Mutating a minibinder against an HxlR family regulator

The target is a DNA-binding HxlR family transcriptional regulator from Actinomycetes.

Target sequence: MDRDEFVADCRVRAVTDLFAHTWDPVVLFTLSAGPHRRRELRDAIGGISDKVLTQALHRLLSSGLIDRRAHAEAPPRVVYALTGLGQSLVDGPISALGRWAEEHGDELLDAQERKDPFDPRGEAVDPLTIS

Starting binder: MSKEELIEEYEKMKELAEEIQELLEELDPEEAEPYQLYFTMFMIYQTAFGEAVKKIDELSDEEIEEALRKIRSVIRRMERIIRRIKKRLSQ

Predicted starting complex, target first:
């Protein structure tokens, strides 16, 4: 196994960590329509709290997926926008996941329903009772 | 007409998304975890359909009919997820 294969595995995990946060992909997708002020994001993403939006913006800024742009006005106008890297995530993995979910979402739900809803394979439960 | 139908389905989608969010908050975090990706995708769809509704007068009849097929499919999945969570909460 060479270093390139190992590095690729680490990069795969970095992308999947984006989806560990419910709202981060939603914020990215919303910004693909163009730059937004914080209030505009809050309004466009119905259901997101101010606290959760702040945390999502912080993570996305820290990861280089969005930029914060301040325009010198009175009062100052601040907008959030995708970086080129952020745009590539929307155009690539997020779009691909959307297409896959459109095609296979019911199939995935069917497969999950066939699993024992009382026994998600936790350590404390007998694995032989599933049908 | 078809435009009115798309707007009605979008409003229904928003109501269902609010219901899913409330239901997920009632589940223990471990029980809610399998549903989180579905909810993320529903919110992405909601954002996309919101943009389409904002530009509804710019959409062709064919685009509106395609949007109707897609939003109805997503709504069916949302309703299915709601039923699963409610069943879990009743146990």

All structures and outcomes here are computed predictions, and none has been measured.

The first design makes M41L/I44H/T47V/R84H in the starting binder, and predicted binding is sharply reduced. Originally, binder M41 touches target L97, I44 sits against target P25, V26 and F29, T47 meets target F29 and T30, and R84 pairs with target E113. The mutant cannot be placed reliably. A polar histidine facing a hydrophobic patch is a plausible cause, though no mutation is tested alone.

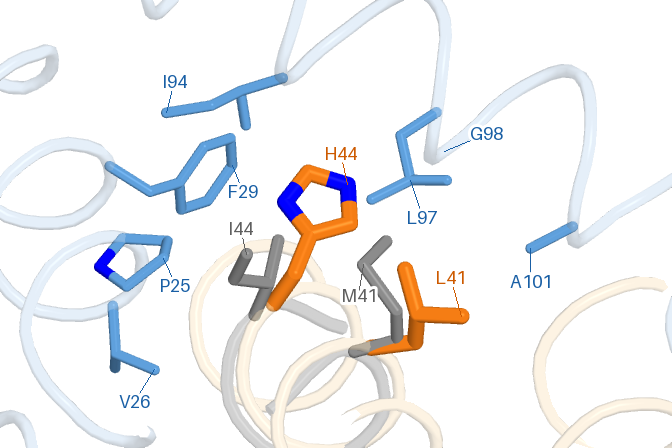
I44H and M41L overlaid on the earlier pose near target P25, V26, F29 and L97, with old side chains gray, new ones orange and target residues blue. Throughout, dashed lines are the polar contacts of just the one model drawn; the text counts only contacts that most of the models share.

A48L/R80N/R84N/Q91G scores far below the start. Beforehand, binder A48 touches target F29, Q91 touches target F118, and the arginines form salt bridges within the acidic stretch of target D106, D110 and E113. No dependable complex emerges afterward. Short, neutral asparagines cannot make salt bridges, and leucine may crowd the alanine's site.

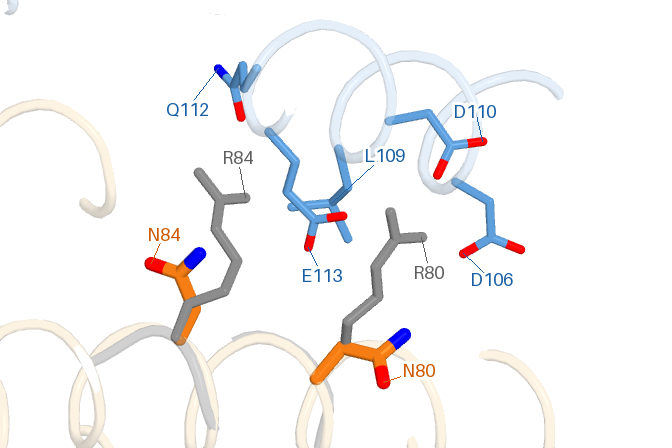
R80N and R84N overlaid on the earlier pose near target D106, D110 and E113.

With F39G/E51R/I81L, predicted affinity is much lower. In the start, binder F39 rests against target T22 and W23, E51 grazes target A33, and I81 contacts target L109. The new arrangement is uncertain, but glycine is a reasonable suspect, since it removes an aromatic contact and tends to destabilize helices.

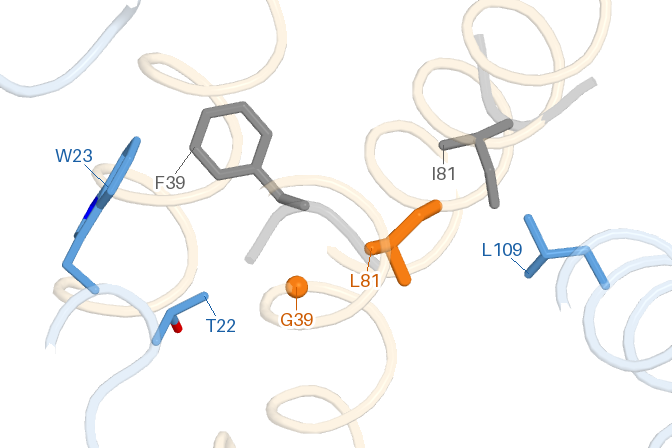
F39G and I81L with target T22, W23 and L109.

The predicted effect of Y38L/E51V/R77L/R84W is strongly negative. Binder L38 keeps target L108 and L109 but loses the hydrogen bond to Q112, and binder V51 makes no lasting contact. Binder L77 gives up hydrogen bonds to the target A101 and E102 backbone and a salt bridge to D106, while binder W84 lies against target E113 and D116 without pairing charges. Binder K70 also loses its salt bridge to target E102. Placing greasy side chains against acidic ones may contribute.

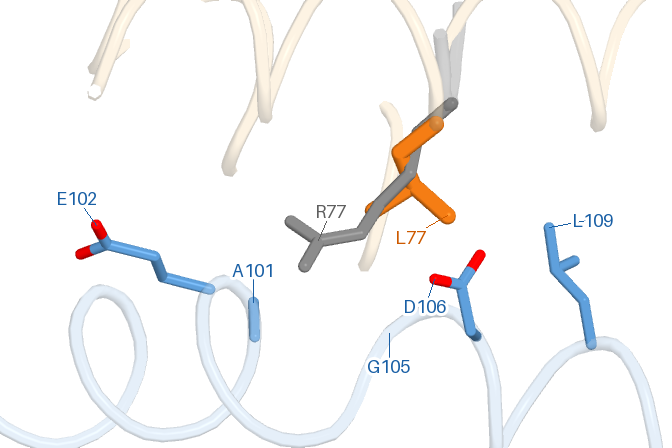
R77L with target A101, E102, D106 and L109.

Q21L/A48Q/I81A is far less likely to bind, by the model, which finds no convincing placement. Leucine cannot reproduce the side-chain hydrogen bond from binder Q21 to the target G47 backbone. Glutamine brings bulk and polarity where binder A48 met target F29, and alanine offers target L109 less surface than binder I81 did. Any of these could matter.

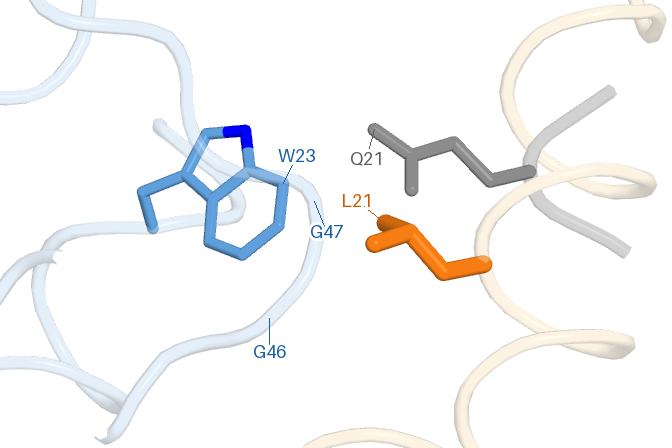
Q21L with target W23, G46 and G47.

For Y45K/E51D/R77G, predicted binding is greatly reduced. Binder Y45 had hydrogen-bonded to the target G98 backbone, E51 had skimmed target A33, and R77 had engaged the target helix from A101 to L109. The new contacts cannot be read with confidence. A partly buried lysine or a helix loosened by glycine could be responsible.

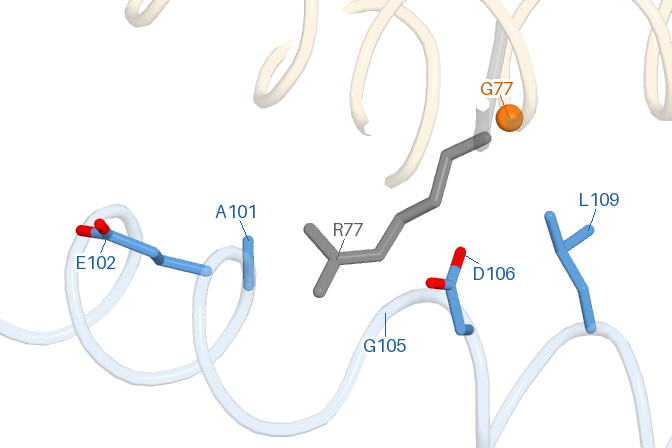
R77G with target A101, E102, D106 and L109.

Y38W/Y45F/E51F scores above the start and becomes the working design. Binder W38 retains target L108, L109 and the hydrogen bond to Q112, and adds G105. Binder F45 loses its hydrogen bond to target G98 along with the hydroxyl. Binder F51 settles against target T30 and A33, where glutamate hardly made contact. Broader nonpolar contact probably helps, although the credit cannot be divided.

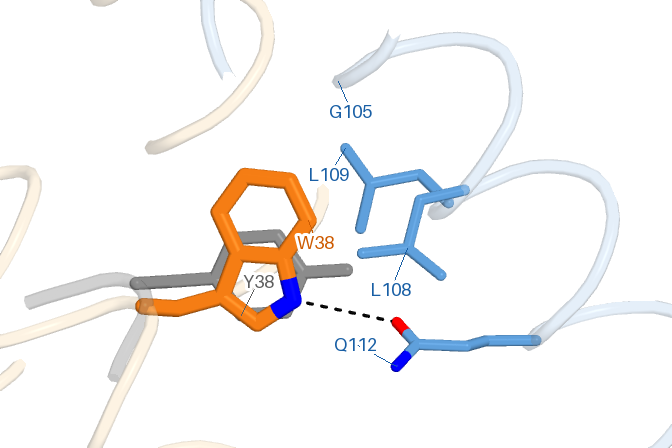
Y38W with target G105, L108, L109 and Q112.

Adding K70Y/K87R/Q91K makes predicted affinity much lower. Binder Y70 trades a salt bridge with target E102 for a hydrogen bond. Binder K87 only brushed target D119, whereas R87 approaches the positive target R121, and binder K91 loses the glutamine's hydrogen bond to the target F118 backbone. Repulsion and a weaker hold on this loop may explain the drop.

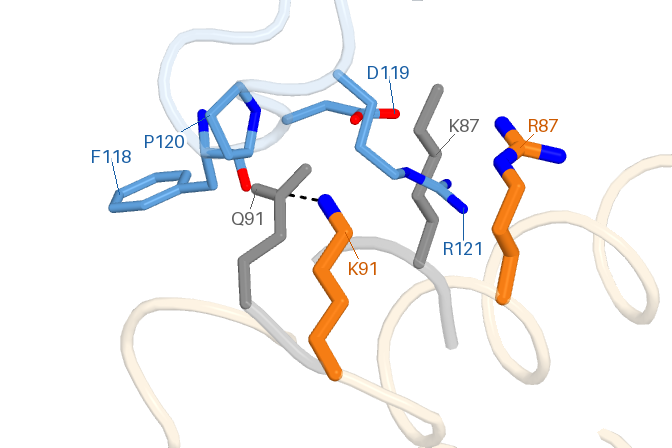
Q91K and K87R with target F118, D119, P120 and R121.

I81L alone leaves predicted binding essentially unchanged. Leucine touches target L109 more lightly than isoleucine did, suggesting that close packing here is not critical. The working design keeps I81.

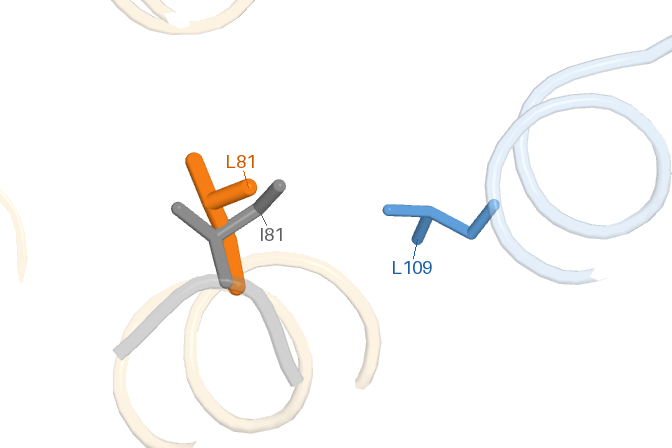
I81L with target L109.

R84T scores about level with the working design and is not kept. Threonine scarcely reaches target E113, which arginine lay against, and binder R80 loses its salt bridge to target D106. Both contacts appear dispensable here.

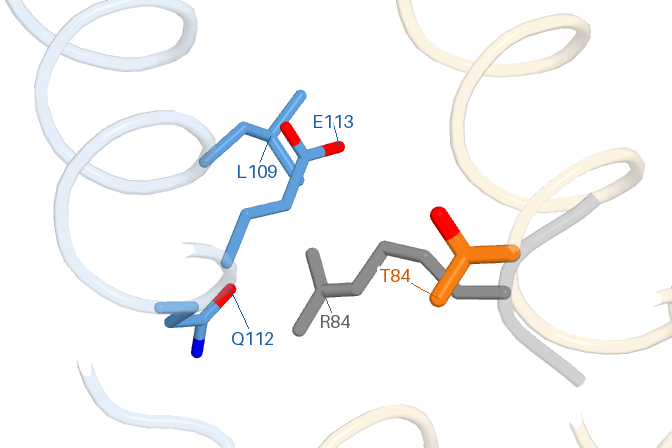
R84T with target L109, Q112 and E113.

With T47V, predicted binding is improved, and the mutation is carried forward. Valine resembles threonine in shape but has a methyl in place of the hydroxyl. It keeps target F29 and T30 and gains target I45, so it probably suits this largely hydrophobic site better. The same mutation was in the first design, a reminder that a losing combination can contain a useful change.

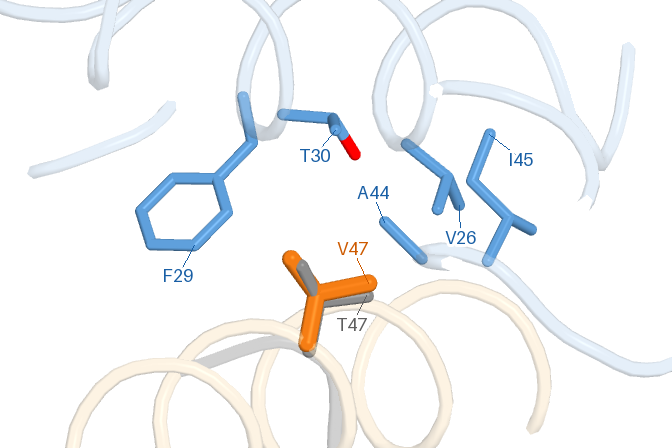
T47V with target F29, T30 and I45.

I44V/F51Y/R77E/R84N has a large negative predicted effect. The smaller binder V44 loses target P25, Y51 exchanges packing against target T30 for a hydrogen bond to its backbone, and N84 replaces contact with target Q112 and E113 by a hydrogen bond to the latter. Binder E77 bonds to the target D106 backbone but sets a negative charge beside that acid, formerly a salt-bridge partner. Repulsion and thinner packing are likely contributors.

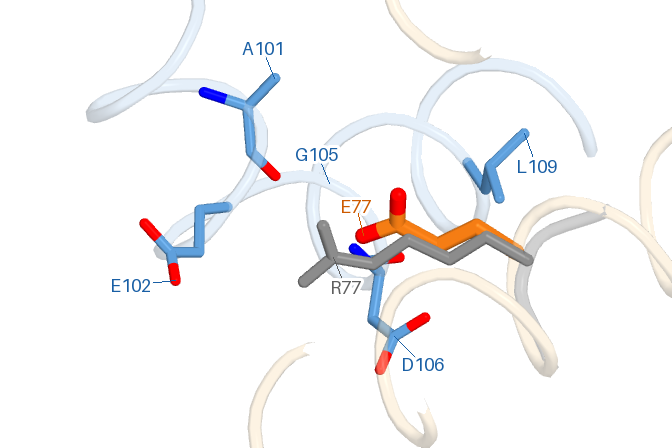
R77E with target G105, D106 and L109.

Predicted affinity is higher for Q36E/Q46K/R77H/R83K, which becomes the working design. Binder E36 loses a hydrogen bond to target T22, K46 preserves one to the target I45 backbone, and binder position 83 still makes no stable contact. Binder H77 lacks the arginine's backbone bonds and salt bridge but fits against target G105, D106 and L109, hydrogen-bonding to D106. Binder K70 loses its salt bridge to target E102. These contacts do not readily explain the gain.

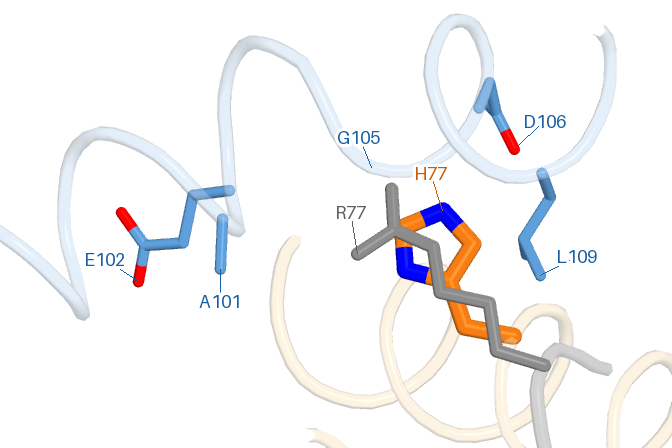
R77H with target G105, D106 and L109.

F39I/K46R/R88N scores below the working design. Binder I39 keeps target T22 but loses W23, binder R46 leans on target G46 instead of bonding to the I45 backbone, and binder N88 drops a faint contact with target F118. Elsewhere, binder M43 loses target I45, while binder Q21 and M41 gain target W23 and A101, respectively. The lost aromatic contact and hydrogen bond may outweigh those gains.

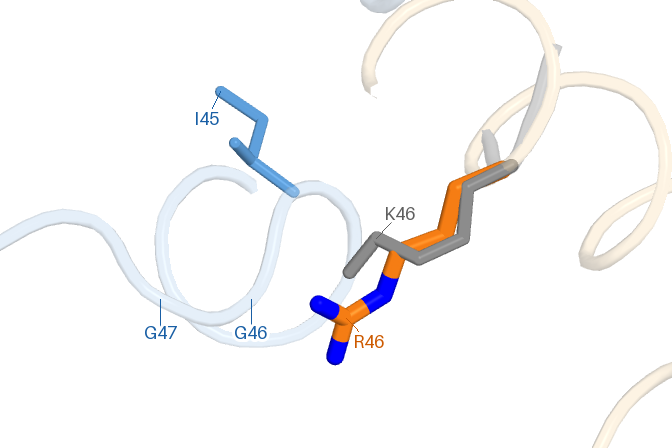
K46R with target I45, G46 and G47.

By the model, F39L/K46R/R76W/R88A is less likely to bind. Binder positions 39, 43, 46 and 88 suffer the same losses as in the previous design. Binder W76 touches target D106 without the former salt bridge, and binder F45 and K70 lose contact with target G98 and E102, although binder Q21 and R84 gain contacts. The shared losses point toward F39 or K46 without separating them.

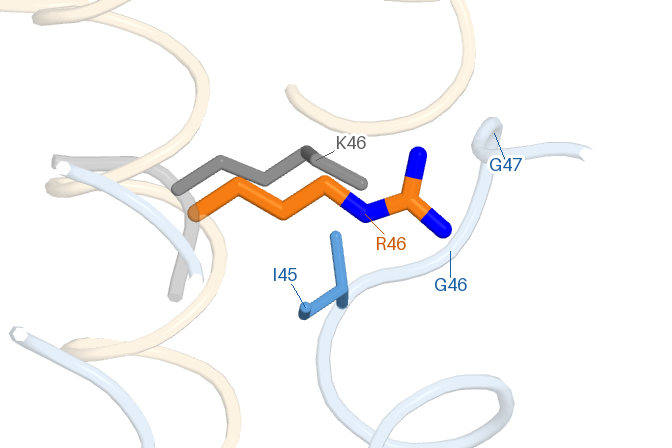
K46R beside target I45, G46 and G47.

P34V/T40M/K46E/V47Y greatly reduces predicted binding. In the working design, P34 has no consistent partner, T40 bonds to the target T22 backbone and touches P25, K46 bonds to target I45, and V47 nestles among target F29, T30 and I45. The mutant yields no trustworthy complex. Methionine and glutamate cannot donate side-chain hydrogen bonds, and tyrosine may overfill the valine's site.

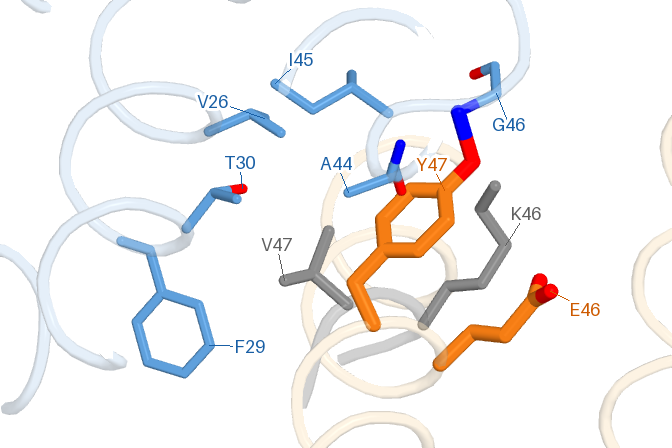
V47Y and K46E with target F29, T30, I45 and G46.

The best design overall carries Q36E/Y38W/Y45F/Q46K/T47V/E51F/R77H/R83K. It scores far above the start, and its interface is confidently predicted.

Final binder: MSKEELIEEYEKMKELAEEIQELLEELDPEEAEPYELWFTMFMIFKVAFGFAVKKIDELSDEEIEEALRKIRSVIRHMERIIKRIKKRLSQ

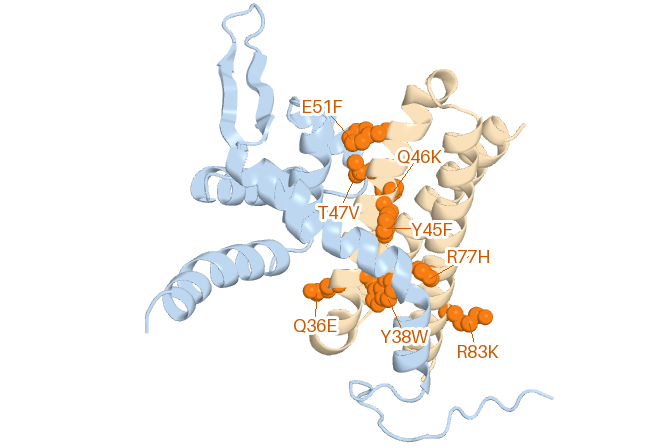
The final complex, with the target pale blue, the binder pale orange and side chains that differ from the start as orange spheres.

The predictions favor a largely hydrophobic face on the binder's second helix. Binder F39, M43, I44, V47 and A48 cover the target surface around W23, P25, V26, F29 and I45, while binder L37 and M41 meet target L97. Valine at binder position 47 is the only gain shown in isolation. Grouped mutations suggest aromatics at binder positions 38, 39, 45 and 51, isoleucine at 44, a small residue at 48, and hydrogen bonds to the target backbone from binder Q21, T40 and K46.

On the binder's third helix, the predictions favor basic or hydrogen-bonding side chains, such as R76, H77 and R80, facing target D106, D110 and E113, while binder positions 81 and 84 tolerate leucine and threonine, respectively. They argue, from combined mutations only, against glycine in the contact helices, polar or oversized residues near target F29, and like charges beside target D106 or R121.